Interviewer: The target is a LysR family transcriptional regulator from the Rhizobium/Agrobacterium group, and the binder is an 87-residue miniprotein.

Target sequence: MFHLVDLAAFALIADLKSISSAARSLNMPKSSVSRALTRLEATIGRVLIERSTRQLRLTEAGEMFHKHALRILDEVSAAEKAVDVLPACPFMSAEAPRDRSAD

Starting binder sequence: MESAAERLERLIKELEKIRQMLADFIEAVENGDEEAEEIFEELKSFGDWFFMNNDPYFDENPDIQEEVDQALDEADDRWEEYKKENQ

A model of the two together, with the target as the first chain:
């Protein structure tokens, strides 16, 4: 099963056509973004971005997977926004138990 | 089939190329050279290629990948300053 962070890295590389730009957007080291792409490709079992050219190009599998990646990430965002209609729980960030006397 | 020694030599040459491109970019910016943007875009493109094509070797060569990352960040930071100066 691939990780969502690897999916997000791939989607941004594909959208921005740049490892460097994706790394800045994610606030991640460039090597971490490159590794995320390689890990996603290993998990899927297919190359998604061509390595042989200076110009960044998606493979056929990469083009297909990118469309699905965008839908998955949109659904993650939608799920997060769906809970924003609920009031914040005031007790979630209240006093930690360790601030109370153990005695 | 690239040996570990040949790979190290290649990575060092790639770092040296990136450092030269950074130096050329900084000089162009300081001189108000119209080519500054073109040099920046070429540096960015080569840096992207470097990370995409050398990922398997970063654990063996952490100093080289860090130096490349720092050089590219310096270029990005200077480019953003240059754009602000010219608004």
């Amino acid at each position: 099963m691939f990780h969502l962070v690897d999916l997000a890295a791939f989607a941004l590389i594909a959208d921005l056509k740049s490892i460097s730009s994706a790394a800045r957007s994610l606030n991640m080291p460039k090597s971490s973004v490159s590794r995320a792409l390689t890990r996603l490709e290993a998990t899927i079992g297919r190359v998604l971005i061509e390595r042989s050219t200076r110009q960044l190009r998606l493979t056929e599998a990469g083009e297909m997977f990118h469309k699905h990646a965008l839908r998955i990430l949109d659904e993650v965002s939608a799920a997060e926004k769906a809970v924003d209609v609920l009031p914040a729980c005031p007790f979630m960030s209240a006093e930690a138990p360790r601030d109370r006397s153990a005695d | 089939m690239e040996s570990a020694a040949e790979r190290l030599e290649r990575l060092i040459k790639e770092l040296e190329k990136i450092r030269q491109m950074l130096a050329d970019f900084i000089e162009a910016v300081e001189n108000g050279d119209e080519e500054a943007e073109e040099i920046f875009e070429e540096l960015k493109s080569f840096g992207d290629w470097f990370f995409m094509n050398n990922d398997p070797y970063f654990d063996e060569n952490p100093d080289i990948q860090e130096e490349v990352d720092q050089a590219l960040d310096e270029a990005d930071d200077r480019w953003e300053e240059y754009k602000k100066e010219n608004q």

Designer: Everything we say about structure or binding here is calculated; none of it has been measured.

Interviewer: The first round pairs two swaps on the binder's second helix, Lys44 to Tyr and Phe46 to Trp. How does it fare?

Designer: Computed binding goes down, so the starting design stays the incumbent. There, Lys44 hydrogen-bonds to the target's Ser21 and Phe46 packs against the target's Arg54. With both swaps in place, the model settles on no reliable arrangement, so it can't show which one does the harm.

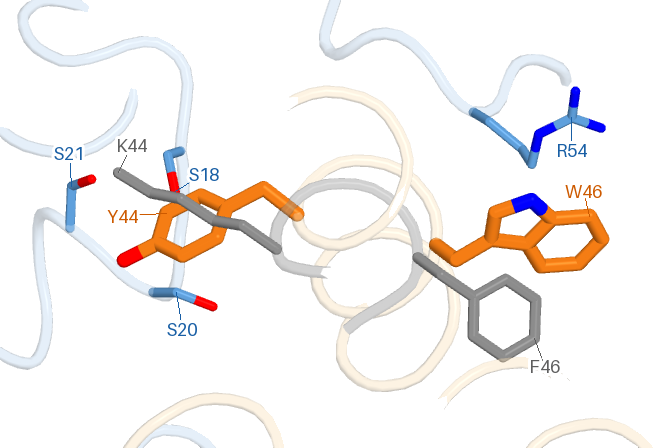
Lys44 to Tyr and Phe46 to Trp on the binder, old side chains in gray and new in orange, with target residues Ser18, Ser20, Ser21 and Arg54 in blue. Here and below, any dashes link polar atoms that lie close in one sampled model; the discussion ignores those that don't recur across predictions.

Interviewer: Next, also on helix 2, come Lys44 to Thr and Phe51 to Glu. What happens?

Designer: The calculation strongly disfavors the pair, and the incumbent stands. Phe51 starts out packed on the target's Lys30 and Ser31, while its backbone hydrogen-bonds to Ser34. The new complex has no trustworthy pose to compare. Glutamate gives up the aromatic ring, which probably hurts, though Lys44 changes at the same time.

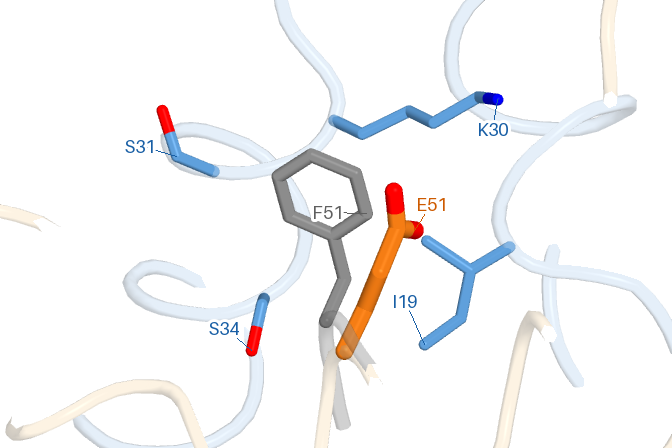
Phe51 to Glu on the binder, near target residues Ile19, Lys30, Ser31 and Ser34.

Interviewer: Then Trp49 to Ser and Asp55 to Ala, both on helix 2. Does trimming those side chains matter?

Designer: Hardly: computed binding stays about level, and the incumbent is kept. Trp49 packs on the target's Arg54, and Ser49 only grazes Thr53 and Arg54. Asp55 loses its hydrogen bonds to Thr38 and to the backbone of Arg35, leaving Ala55 packed on Ser34. The contacts alone don't explain why so much can go at so little predicted cost.

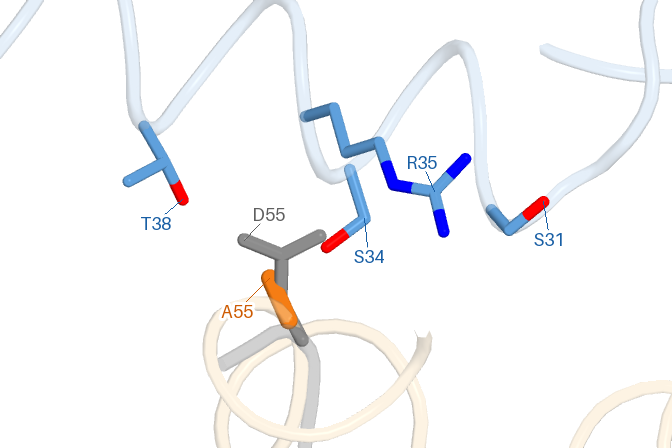
Asp55 to Ala on the binder, near target residues Ser31, Ser34, Arg35 and Thr38.

Interviewer: On helix 3, Asp69 to Trp is a single swap. What does the calculation say?

Designer: Computed binding drops a long way, so the incumbent is unchanged. Asp69 forms a salt bridge with the target's Lys30. Tryptophan is bulky and carries no negative charge to offer that lysine, a likely reason for the loss, but the modelled complex is too uncertain to show where the new side chain goes.

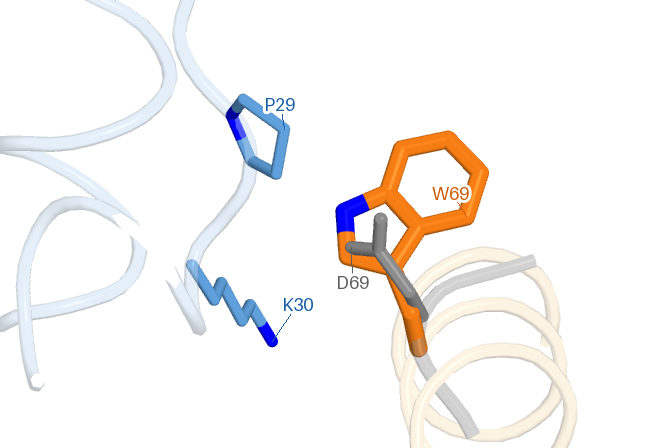
Asp69 to Trp on the binder, near target residues Pro29 and Lys30.

Interviewer: Back on helix 2, Lys44 to Thr returns, this time with Phe51 to Tyr. Where does that land?

Designer: About even with the incumbent, which stays. Thr44 loses the hydrogen bond to Ser21 and makes only marginal contact with Ser18 and Ser20. Tyr51 still packs on Lys30 and Ser31, adds Ile19 and Ser34, and keeps the backbone hydrogen bond to Ser34. Tyrosine preserves the aromatic ring, which may be why this pair holds up.

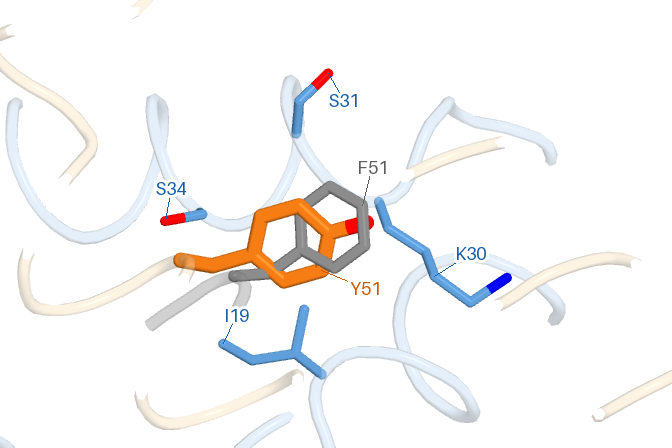
Phe51 to Tyr on the binder, near target residues Ile19, Lys30, Ser31 and Ser34.

Interviewer: The next round has one swap on helix 3, Leu72 to Ser. Does it help or hurt?

Designer: It hurts: computed binding goes down, and the incumbent remains. Leu72 packs against the target's Lys30, presumably along the greasy part of that long side chain. Serine is smaller and polar, so it likely offers less to pack with, although no dependable pose is available to confirm that.

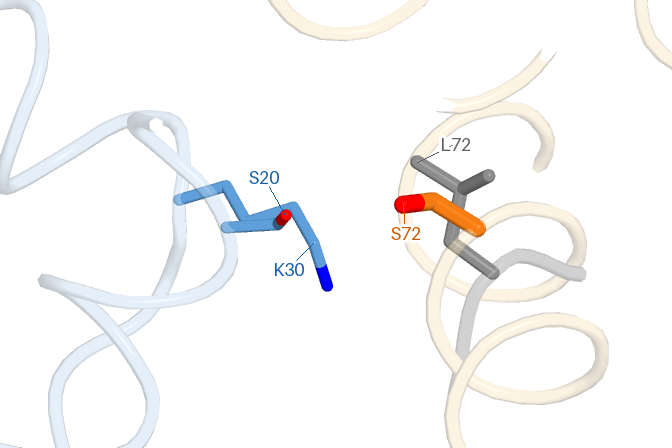
Leu72 to Ser on the binder, near target residues Ser20 and Lys30.

Interviewer: Two helix 3 acids now get longer, Asp69 to Glu and Asp76 to Glu. What changes?

Designer: Computed binding goes up, and this pair becomes the incumbent. Asp69 had a salt bridge with Lys30; Glu69 packs on Pro29 and Lys30, and its side chain hydrogen-bonds to the backbone of Lys30 and Ser31. At 76, the salt bridge moves from Arg24 to Lys30. The extra length, with the charge kept, plausibly helps, but the gain belongs to the pair.

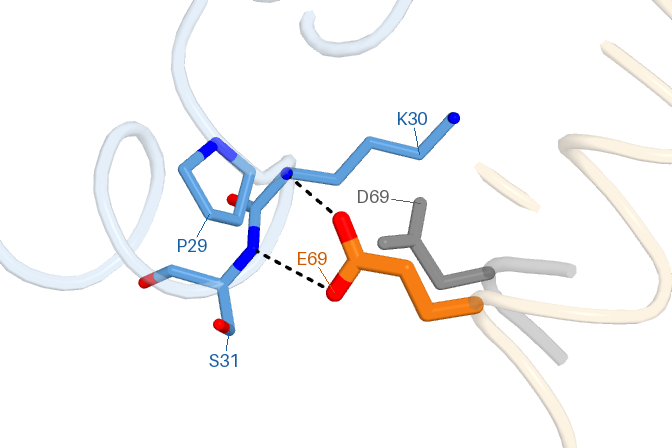
Asp69 to Glu on the binder, near target residues Pro29, Lys30 and Ser31.

Interviewer: With both glutamates carried forward, Met52 to Leu is tried alone on helix 2. Is it an improvement?

Designer: Yes, the calculation favors it, and leucine joins the incumbent. Met52 packs on the target's Ile19 and Leu56. Leu52 keeps Ile19, trades Leu56 for Ile49 and Arg51, and retains the backbone hydrogen bond to Arg51. Phe51 next door also picks up Ile19. A compact, greasy side chain seems to suit this patch.

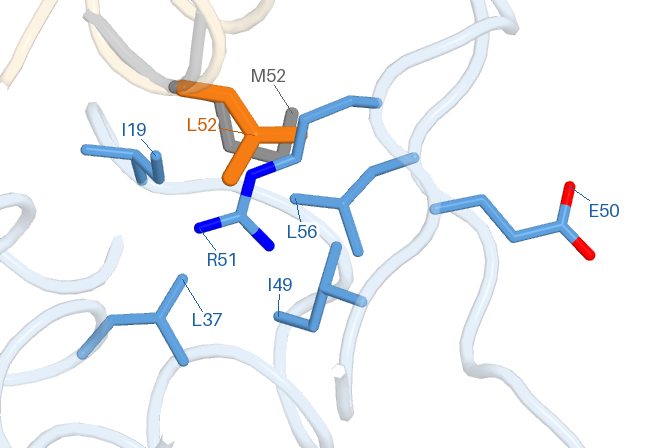
Met52 to Leu on the binder, near target residues Ile19, Leu37, Ile49, Glu50, Arg51 and Leu56.

Interviewer: Leu43 to Phe on helix 2 comes with Glu85 to Ala on helix 3. What is the verdict?

Designer: Computed binding goes down, and the incumbent holds. Neither position touches the target steadily, before or after. The visible differences are indirect: Phe51 loses Ile19, while Leu52 gains Leu56. Those small shifts don't settle the cause.

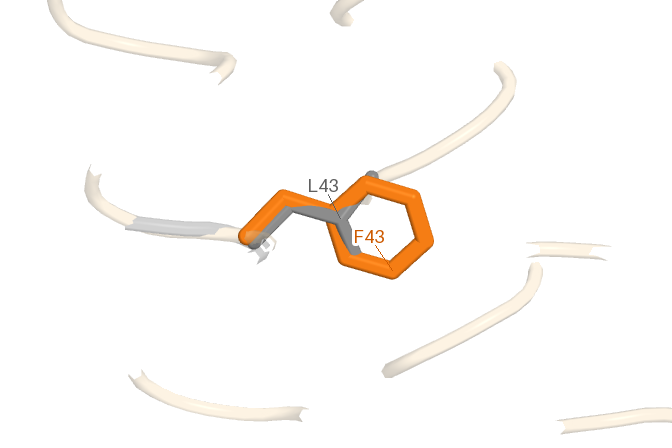
Leu43 to Phe on the binder, with no target residue close enough to be drawn.

Interviewer: Asp55 to Asn on helix 2 is now joined by Glu76 to Arg on helix 3. How does that pair do?

Designer: It is disfavored by the calculation, so the incumbent stays. Asn55 keeps its hydrogen bonds to Ser34 and Thr38 but loses the one to Arg35's backbone and the packing on Ser34 and Arg35. Glu76 in the incumbent bridges both Arg24 and Lys30; Arg76 instead puts positive charge near Arg24. That repulsion is a likely contributor, but the two effects can't be separated.

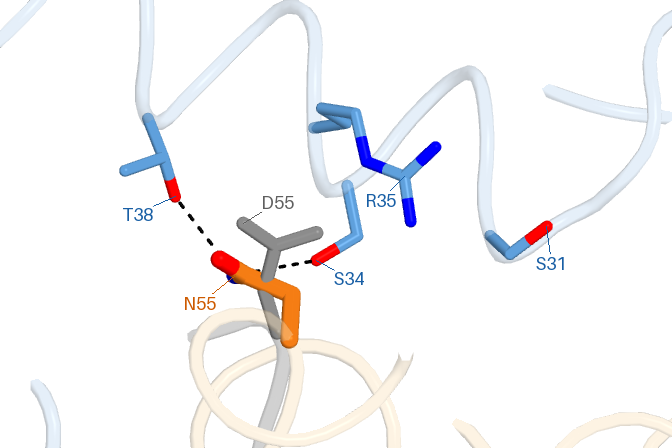
Asp55 to Asn on the binder, near target residues Ser31, Ser34, Arg35 and Thr38.

Interviewer: Two more helix 3 acids change together, Asp73 to Glu and Asp77 to Asn. What follows?

Designer: A large fall in computed binding, and no change of incumbent. Asp73 has a salt bridge with Lys30, but Glu73 makes no steady contact with the target. Asp77 has one with Arg24, and Asn77 scarcely reaches it. Two charge pairings disappear together, which probably accounts for much of the drop.

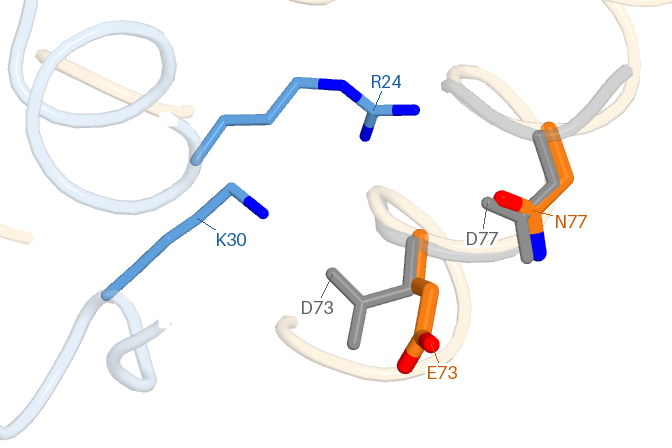
Asp73 to Glu and Asp77 to Asn on the binder, near target residues Arg24 and Lys30.

Interviewer: Now Lys44 to Leu on helix 2, together with Glu76 to Lys on helix 3. Any better?

Designer: No, computed binding is far lower, and the incumbent survives. It has Lys44 hydrogen-bonded to Ser21 and Glu76 in salt bridges with Arg24 and Lys30. Lysine at 76 reverses the charge facing two basic residues, a probable liability. The pose is unreliable, though, and leucine at 44 may share the blame.

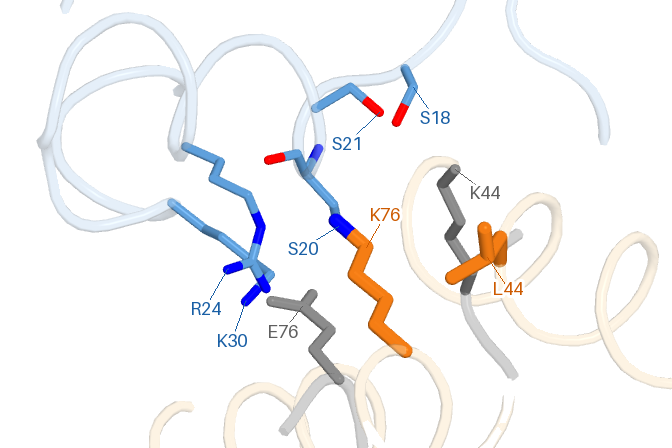
Lys44 to Leu and Glu76 to Lys on the binder, near target residues Ser18, Ser20, Ser21, Arg24 and Lys30.

Interviewer: Helix 2 takes two swaps next, Lys44 to Arg and Asp55 to Ser. Where does the prediction go?

Designer: Almost nowhere; it is level with the incumbent, which is retained. Arg44 packs on Ser20 rather than hydrogen-bonding to Ser21. Ser55 keeps the hydrogen bond to Thr38 but drops the contacts with Ser34 and Arg35. Why those losses cost so little isn't clear from the contacts.

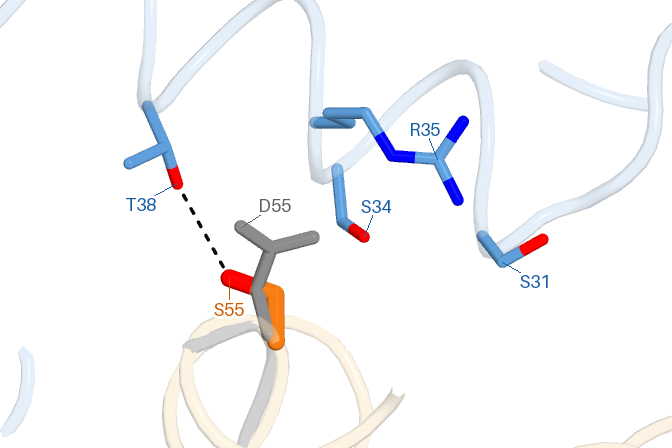
Asp55 to Ser on the binder, near target residues Ser31, Ser34, Arg35 and Thr38.

Interviewer: Ile12 to Glu on helix 1 is paired with Asp73 to Asn on helix 3. What does that give?

Designer: Computed binding goes up, and both swaps enter the incumbent. Position 12 has no steady contact with the target in either form. At 73, the salt bridge with Lys30 becomes a hydrogen bond to the same lysine. Asparagine is the same size as aspartate and still polar, so it can plausibly keep that partner, but the contacts don't show which swap brings the gain.

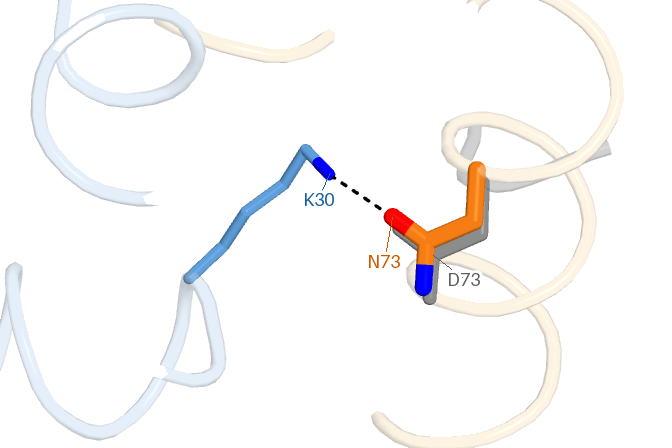
Asp73 to Asn on the binder, near target residue Lys30.

Interviewer: On that new incumbent, Lys44 to Arg comes back with Asp24 to Lys on helix 1. Does it move the prediction?

Designer: Not noticeably, and the incumbent stays put. Position 24 is away from the target before and after. Arg44 keeps the hydrogen bond to Ser21 and adds packing on Ser20. Arginine retains lysine's positive charge, which fits a neutral result.

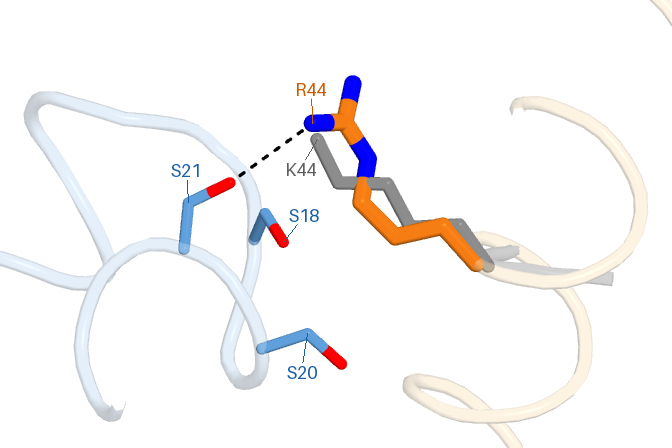
Lys44 to Arg on the binder, near target residues Ser18, Ser20 and Ser21.

Interviewer: Two helix 2 aromatics change next, Phe51 to Ala and Phe58 to Tyr. What is the effect?

Designer: The pair is heavily disfavored, leaving the incumbent as it was. Phe51 packs on Ile19, Lys30 and Ser31, and Phe58 on Ser31. The new pose can't be trusted in detail. Alanine removes most of the bulk at 51, a likely cause, though Tyr58 can't be cleared.

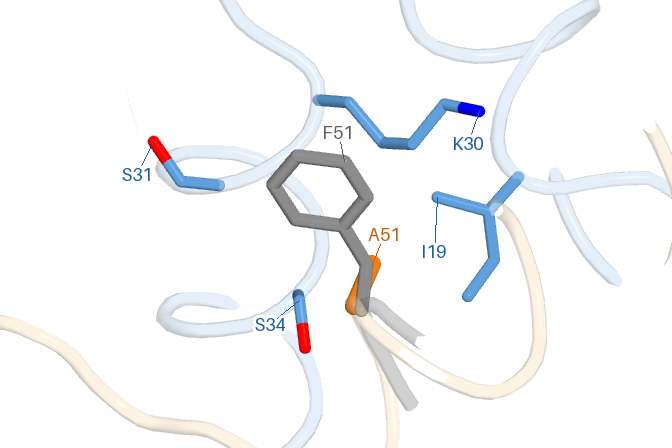
Phe51 to Ala on the binder, near target residues Ile19, Lys30, Ser31 and Ser34.

Interviewer: And Phe51 to Leu, with nothing else altered?

Designer: Computed binding again falls far, this time from one swap, and the incumbent is kept. Leu51 still packs on Lys30 and Ser31, and its backbone hydrogen-bonds to Ser34, but Ile19 is lost. Elsewhere, Lys44 loses Ser21 and Asn53 loses its hydrogen bond to Arg51's backbone. Leucine is greasy but not aromatic, so the ring itself seems to matter.

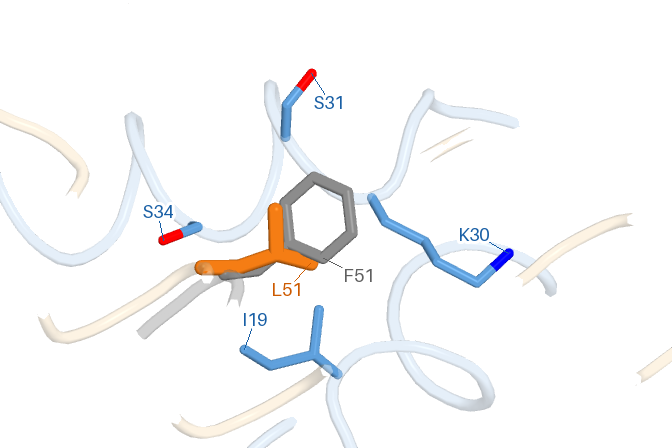
Phe51 to Leu on the binder, near target residues Ile19, Lys30, Ser31 and Ser34.

Interviewer: Which design finishes as the overall best?

Designer: The incumbent carrying Ile12 to Glu, Met52 to Leu, Asp69 to Glu, Asp73 to Asn and Asp76 to Glu. Its computed binding is far better than the starting design's.

Final binder sequence: MESAAERLERLEKELEKIRQMLADFIEAVENGDEEAEEIFEELKSFGDWFFLNNDPYFDENPDIQEEVEQALNEAEDRWEEYKKENQ

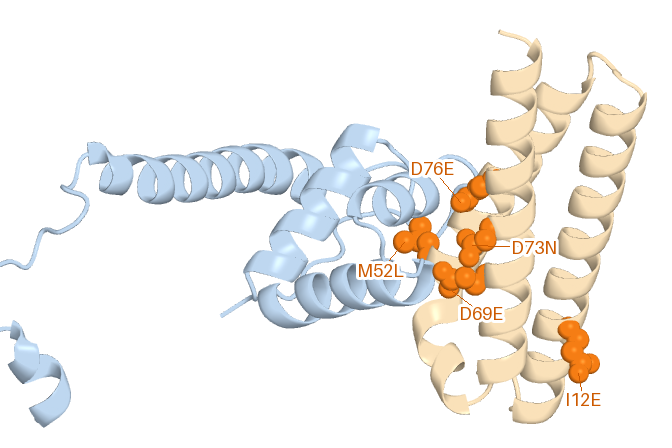
The whole final complex, target in pale blue and binder in pale orange, with the side chains that differ from the start shown as orange spheres.

Interviewer: So what does this target want from a binder?

Designer: The predictions favor an aromatic side chain at 51, against Ile19, Lys30 and Ser31: tyrosine holds level in a pair, leucine alone falls far, and the pairs with alanine or glutamate do too. They favor leucine at 52, by Ile19, Ile49 and Arg51, and leucine rather than serine at 72, against Lys30. Both of those come from single swaps.

Helix 3 faces the basic Arg24 and Lys30, so acids suit it: glutamate at 69 and 76, which were tested together, and aspartate at 77. Position 73 seems to want a short polar side chain, asparagine in the best design, though its gain came alongside Ile12 to Glu.

Some positions look forgiving. At 44, arginine and threonine each appear in pairs that hold level, and at 55, alanine and serine do the same despite lost contacts.

What to avoid is tryptophan at 69, and probably positive charge at 76, where both trials sit in losing pairs.